The target is a segment of At5g54830, an Arabidopsis thaliana protein containing cytochrome b561, DM13 and DOMON domains.

Target sequence: SSLIGHESEFKMLQHQLRGVFTVVDDCSFRVSRFDMLSGSEVHWWGAMSSDFDNMTNDGFVISDQKLNQTFKNSSFIVRLLGNVTWDKLGVVSVWDLPTASDFGHVLLS

The site consists largely of loops, which an antibody Fv addresses with its heavy (HC) and light (LC) chains.

Starting design: VH: QVQLQQSGPRLVRPSQTLSLTCAISGDSVSSNSAAWSWIRQSPSRGLEWLGYTYYRSKWYNDYAVSVKSRITVNPDTSRNQFTLQLNSVTPEDTALYYCARGRYYWAFDYWGQGTLVTVSS VL: QSALTQPASVSGSPGQSITISCTGTSSDVGSYNYVSWYQQHPDKAPKVLLYYVSNRPSGVSSRFSGSKSGNTASLTISGLQAEDQADYHCSSYTSSSTLVFGGGTKLTVL

The predicted pose of the binder on its target:
Amino acid sequence: SSLIGHESEFKMLQHQLRGVFTVVDDCSFRVSRFDMLSGSEVHWWGAMSSDFDNMTNDGFVISDQKLNQTFKNSSFIVRLLGNVTWDKLGVVSVWDLPTASDFGHVLLS
Amino acid sequence: QVQLQQSGPRLVRPSQTLSLTCAISGDSVSSNSAAWSWIRQSPSRGLEWLGYTYYRSKWYNDYAVSVKSRITVNPDTSRNQFTLQLNSVTPEDTALYYCARGRYYWAFDYWGQGTLVTVSS
Amino acid sequence: QSALTQPASVSGSPGQSITISCTGTSSDVGSYNYVSWYQQHPDKAPKVLLYYVSNRPSGVSSRFSGSKSGNTASLTISGLQAEDQADYHCSSYTSSSTLVFGGGTKLTVL
Repeated sequence: SSLIGHESEFKMLQHQLRGVFTVVDDCSFRVSRFDMLSGSEVHWWGAMSSDFDNMTNDGFVISDQKLNQTFKNSSFIVRLLGNVTWDKLGVVSVWDLPTASDFGHVLLS
Repeated sequence: QVQLQQSGPRLVRPSQTLSLTCAISGDSVSSNSAAWSWIRQSPSRGLEWLGYTYYRSKWYNDYAVSVKSRITVNPDTSRNQFTLQLNSVTPEDTALYYCARGRYYWAFDYWGQGTLVTVSS
Repeated sequence: QSALTQPASVSGSPGQSITISCTGTSSDVGSYNYVSWYQQHPDKAPKVLLYYVSNRPSGVSSRFSGSKSGNTASLTISGLQAEDQADYHCSSYTSSSTLVFGGGTKLTVL
């Protein structure tokens, strides 16, 4: 994908979310210096745009790694689910299911 | 306009199961942006969140630690409602019980009318 | 018994401003902006006045405003009116992924 090497900082919205997002290859990304206060049912979430209705109605889980803990200055690799490709994503969000809420996101172009 | 209408018995004997129903109009129990909670109110403890159910591609539940071993909250999509079951009640479960719709930011924007449940012999 | 501390009562005269405090800990009010305020008239269900510290739902008067500093959230009611006489409850999300409420404040309008 042409997105390999893309790097940006998460837009902080809630839960003190911070970090650097880097596309590593066709099926994974890295987060670095990742901070987040714990939430309830928190997932890596993808959608075509950051518009609230698009995120809520048409967004989807992009990795089975759960985010139900507090993170402080963490770095790790996140692997995309097998049916998820970069061309289907305009945004990657840290998303809380019960509240239908965006803790923060990166835009992919 | 969303409305929540509660029903259920007002008197329950100790050790039995308290069961309440919350019927929803103006929204769906399977809404992808709502979570459906039970909250109770008593003079000694004030307002106390008990638990919720919500639908996000599948059904989820979570419950307050204080009641987790005794509580079940179940949706009923065919009737567009959700229920509270609280097992093994004691007089300390005497309270005014509310159902409520939760939205983002843990705000409860619609509440049922309340059901005062007395647990006594 | 309540996890969040509110004054038991406050009073004010019509036209005045009053503030109700809600004090928690660094594990709730101090860490999260999921603070809400509810107004409850006698024999009625609570009604949300503010959420996310200071956001007003549609239909809630701009006389109600909210703020937070450290572990304390505040509800301010300006231009006090007779219908503001009610109980007021605060709530906050906690680091244990639960929600807690304050003990409530009875507002009397003189």

Numbering is sequential along each chain, and residues without an HC or LC label are the target's. The HC covers Leu97, Pro98 and Thr99 and reaches the helical residues Phe52 and Asn57. The LC meets Gln14, His15 and the Leu37–Ser40 loop. All structures and binding outcomes here come from computation, not measurement.

## Candidate 1

Would one expect HC Y104H/LC S97N to bind less well than the starting design?

Prediction: Yes, far less well. Originally, HC Tyr104 rests against Phe52 and LC Ser97 hydrogen-bonds to the Gly39 backbone. The variant has no reliable pose, so neither mutation can be singled out. The starting design remains the running best.

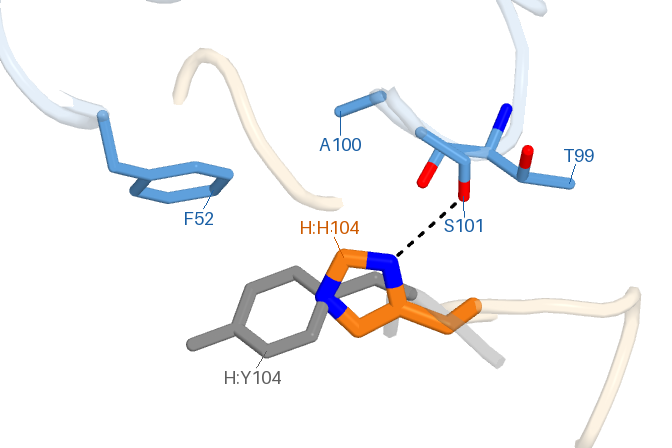
HC Y104H, with the old side chain gray, the new one orange, and target Phe52 and Thr99–Ser101 blue. Each close-up shows one of several predicted models, with close polar atoms joined by dashes; the discussion ignores those that don't recur across predictions.

## Candidate 2

Does HC Y105S gain or lose affinity?

Prediction: It loses affinity and is dropped. HC Tyr105 lies against Gln14, whereas serine only grazes Gln14 and Thr99. The pose shifts, adding some contacts but costing HC tyrosines packing with Glu41, Leu97 and Pro98. The ring's bulk may help position the antibody.

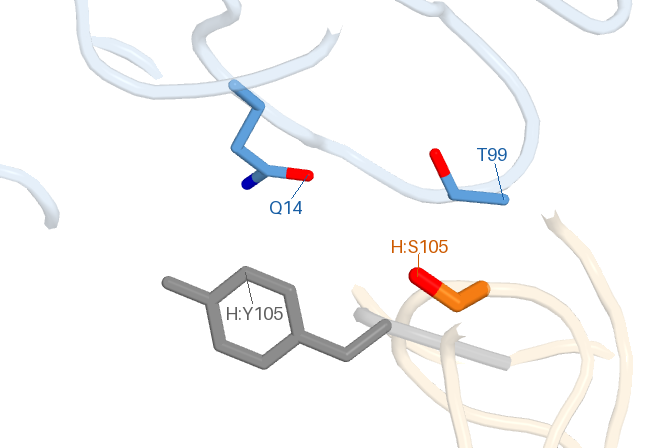
HC Y105S beside target Gln14 and Thr99.

## Candidate 3

Relative to the running best, is HC A35V/LC S31N a tighter or looser binder?

Prediction: Neither; affinity is similar, and the pair is not kept. HC Val35 packs against Pro98, which alanine scarcely reaches, while LC Asn31, like serine, only brushes Gln16 and Leu37. Other packing is both gained and lost, perhaps cancelling out.

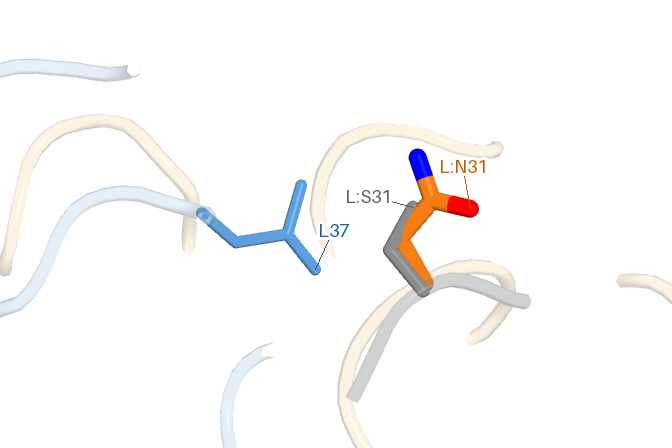
LC S31N beside target Leu37.

## Candidate 4

Would HC A35V/LC R56Q bind any differently from the running best?

Prediction: Yes, slightly more strongly, and both mutations carry forward. HC Val35 again meets Pro98, as does HC Trp106, while LC position 56 makes no lasting contact before or after. Hydrophobic packing around the proline plausibly helps, though the same valine brings no net gain in candidate 3.

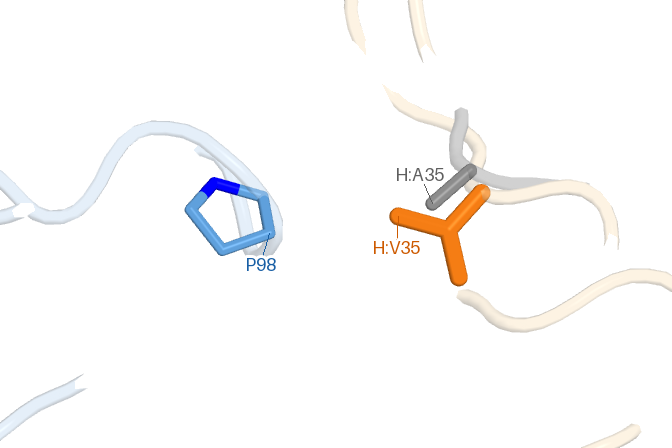
HC A35V beside target Pro98.

## Candidate 5

Is HC R56I/HC W106K/LC Y34Q/LC Y93Q favourable or unfavourable for binding?

Prediction: Strongly unfavourable, so it is discarded. In the running best, HC Arg56 hydrogen-bonds to the Leu97 and Pro98 backbone, and HC Trp106 covers Pro98 and Thr99. LC Tyr34 bonds to Gln14 and His15, and LC Tyr93 to Ser40. Replacing them together leaves no dependable pose, probably because both chains lose anchors.

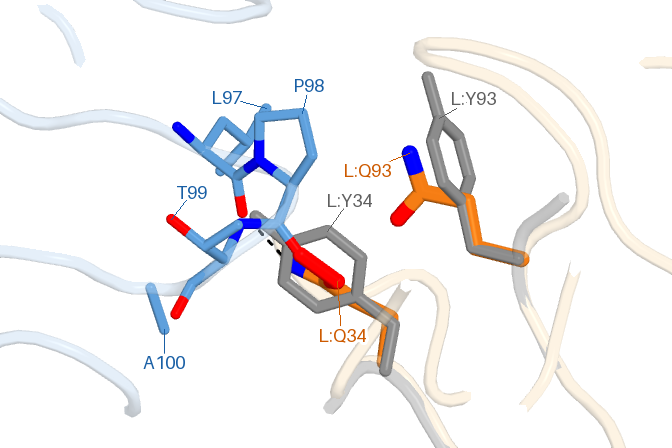
LC Y34Q/LC Y93Q near target Leu97–Ala100, with the old binder overlaid on the new pose.

## Candidate 6

Is HC Y54M/LC Y34S/LC Y93T neutral for binding?

Prediction: No, it is highly detrimental and is rejected. HC Tyr54 normally lies against Leu97 and Pro98, and serine and threonine are probably too short to reproduce the LC tyrosines' hydrogen bonds. No convincing pose emerges, and each mutation's share is unknown.

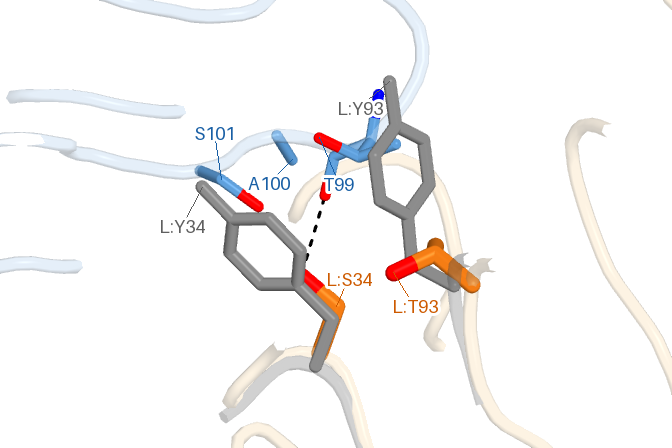
LC Y34S/LC Y93T near target Thr99–Ser101, with the old binder overlaid on the new pose.

## Candidate 7

Would one expect HC S31R/HC S37N/HC R103T/HC Y104R to bind less well than the running best?

Prediction: No, better, and it becomes the running best. Where HC Tyr104 leans on Phe52, arginine lies along Thr99 and hydrogen-bonds to Ser101. Its long chain and polar tip may suit these hydroxyl-bearing residues. The other mutated positions have no steady contact before or after, but could contribute indirectly.

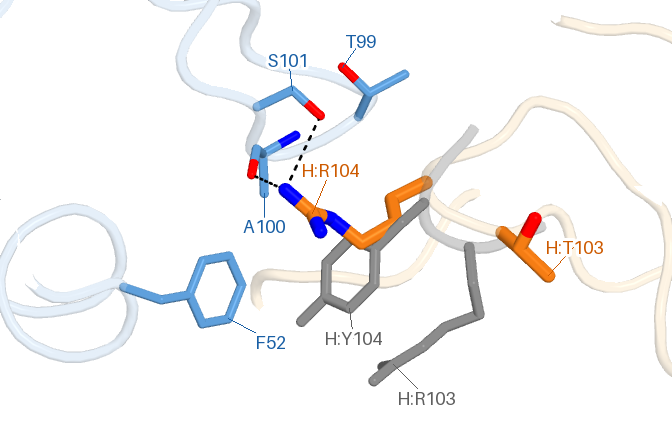
HC R103T/HC Y104R beside target Phe52 and Thr99–Ser101.

## Candidate 8

Does LC S95D/LC S97K gain or lose affinity?

Prediction: It loses affinity, so both serines stay. LC Asp95 keeps its backbone hydrogen bond to Ser38. LC Lys97 packs against Gly39 and Ser40 but trades the bond to Gly39's backbone for one to Asn68's. That trade, or placing charges against this loop, may be costly.

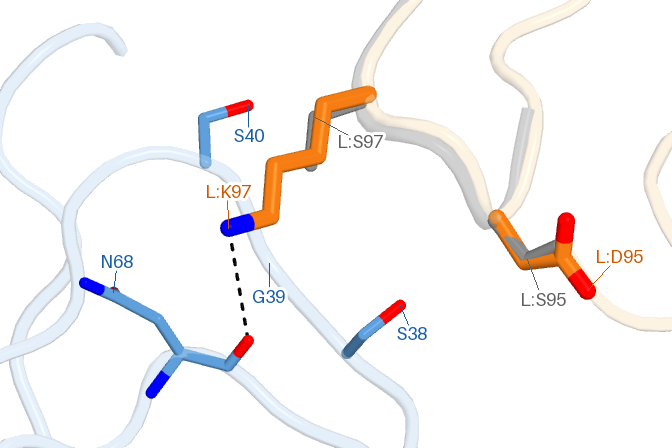
LC S95D/LC S97K beside target Ser38–Ser40 and Asn68.

## Candidate 9

Is HC S57N/LC S31N a tighter or looser binder than the running best?

Prediction: Neither; it is comparable and is not adopted. HC position 57 still lacks steady contact, and LC position 31 still only skims Gln16 and Leu37. HC Arg104 loses its Ser101 bond without evident cost.

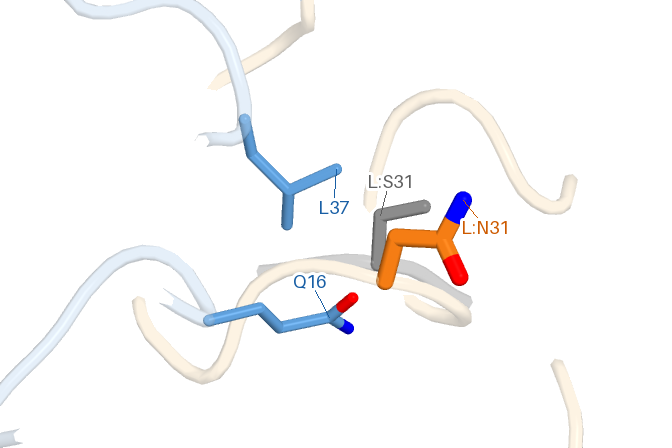
LC S31N beside target Gln16 and Leu37.

## Candidate 10

Would HC S33T/HC Y105H/LC S31D bind any differently?

Prediction: Yes, more strongly, making it the running best. HC Thr33 reaches Phe52, perhaps through its added methyl, and LC Asp31 settles against Leu37; neither serine engages firmly. HC Arg104 also gains a bond to the Thr99 backbone. HC position 105 has no steady contact in either design, though histidine retains a ring. No mutation's contribution is isolated.

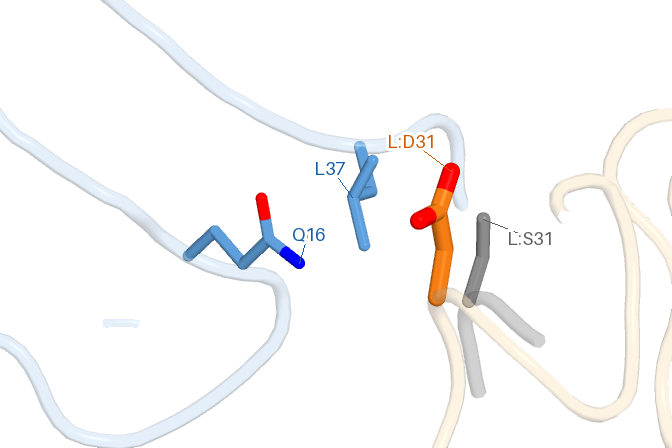
LC S31D beside target Gln16 and Leu37.

## Candidate 11

Is HC T33S/LC D31N favourable or unfavourable for binding?

Prediction: Unfavourable, and it is set aside. HC Ser33 gives up Phe52, LC Asn31 loosens from Leu37, and HC Arg104 loses its Thr99 backbone bond, among other rearrangements. This suggests that the threonine, the aspartate or both contribute to the preceding gain.

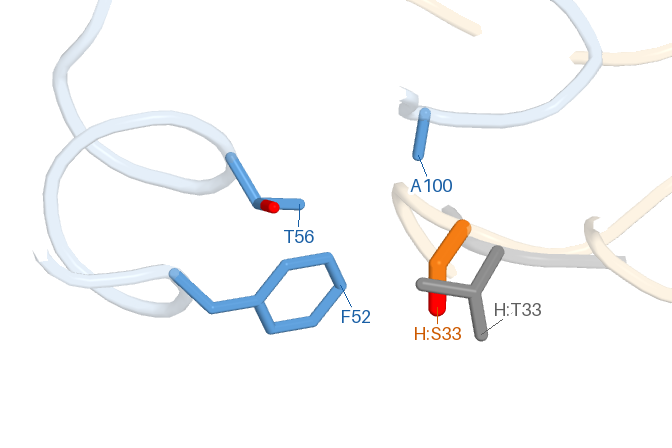
HC T33S beside target Phe52, Thr56 and Ala100.

## Candidate 12

Is HC R56Y neutral for binding?

Prediction: No, it is detrimental, so arginine stays. Tyrosine packs against Trp45, Leu97 and Ala100 and bonds to Trp95 and the Thr56 backbone. However, arginine's bonds to the Leu97 and Pro98 backbone vanish, HC Asn32 loses Asn57, and HC Thr33 loses Phe52. Arginine's hydrogen-bond donors seem better matched to these backbone carbonyls.

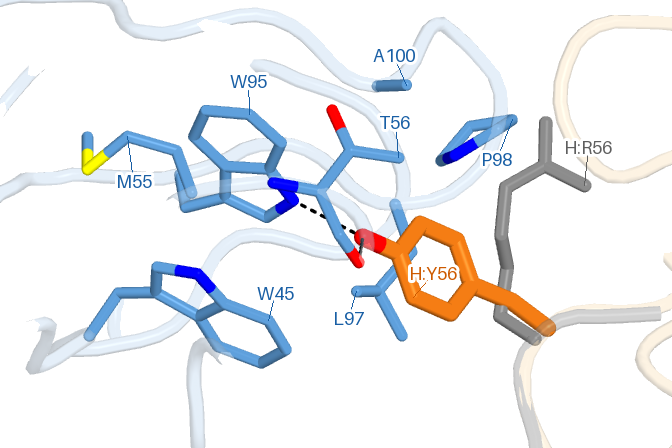
HC R56Y among target Trp45, Thr56, Trp95, Leu97, Pro98 and Ala100.

## Candidate 13

Would one expect HC S57N/LC D31N/LC S97Q to bind less well than the running best?

Prediction: Yes, slightly, and it is not kept. HC position 57 remains disengaged, LC Asn31 slackens against Leu37, and LC Gln97 forfeits the Gly39 bond. LC Ser95 also loses its Ser38 bond, suggesting a looser hold on this loop.

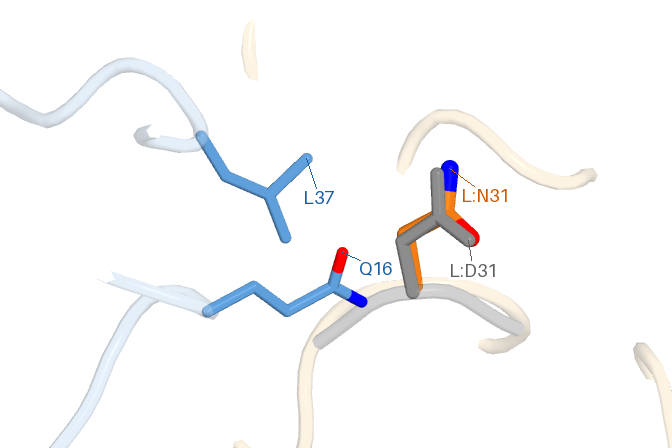
LC D31N beside target Gln16 and Leu37.

## Candidate 14

Does HC Y54Q/LC D31Y/LC S97N gain or lose affinity?

Prediction: It loses a great deal and is discarded. The replaced residues engage Leu97, Pro98, Leu37 and Gly39, but without a trustworthy pose, contacts cannot pinpoint the cause. LC S97N and loss of HC Tyr54 each feature in an earlier large drop, making both suspects.

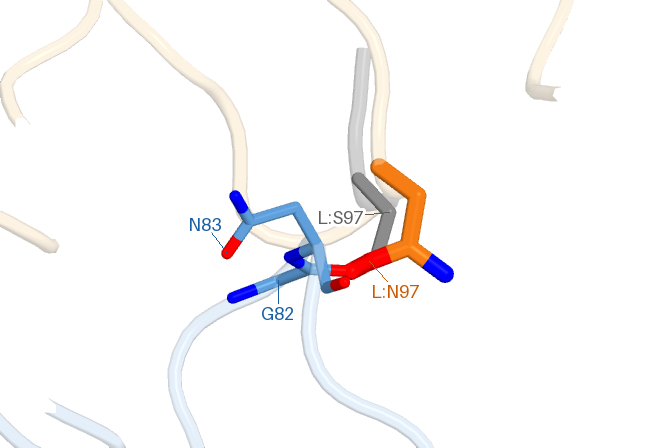
LC S97N near target Gly82 and Asn83, with the old binder overlaid on the new pose.

## The resulting design

Candidate 10 is best overall and is predicted to bind far better than the start. It carries HC S31R/S33T/A35V/S37N/R103T/Y104R/Y105H and LC S31D/R56Q.

Final design: VH: QVQLQQSGPRLVRPSQTLSLTCAISGDSVSRNTAVWNWIRQSPSRGLEWLGYTYYRSKWYNDYAVSVKSRITVNPDTSRNQFTLQLNSVTPEDTALYYCARGTRHWAFDYWGQGTLVTVSS VL: QSALTQPASVSGSPGQSITISCTGTSSDVGDYNYVSWYQQHPDKAPKVLLYYVSNQPSGVSSRFSGSKSGNTASLTISGLQAEDQADYHCSSYTSSSTLVFGGGTKLTVL

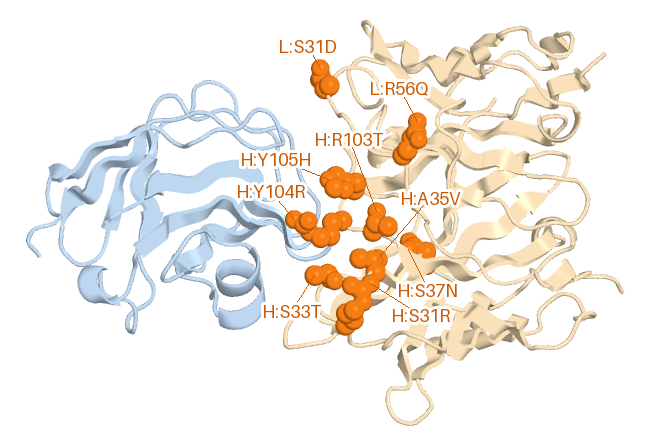
The final complex, with the target pale blue, the binder pale orange and mutated side chains as orange spheres.

The predictions favour surrounding Leu97–Thr99 with aromatic and hydrophobic side chains: HC Tyr54, HC Tyr60, HC Trp106 and, tentatively, HC Val35. They favour arginine for backbone hydrogen bonds at HC 56 and probably HC 104, with HC Thr33 against Phe52. In the LC, they favour hydrogen-bonding tyrosines at 32, 34 and 93, aspartate at 31, and small serines at 95 and 97. They disfavour replacing several interface aromatics together, serine at HC 105, tyrosine at HC 56, and larger residues at LC 97, although that last position is only tested in combinations.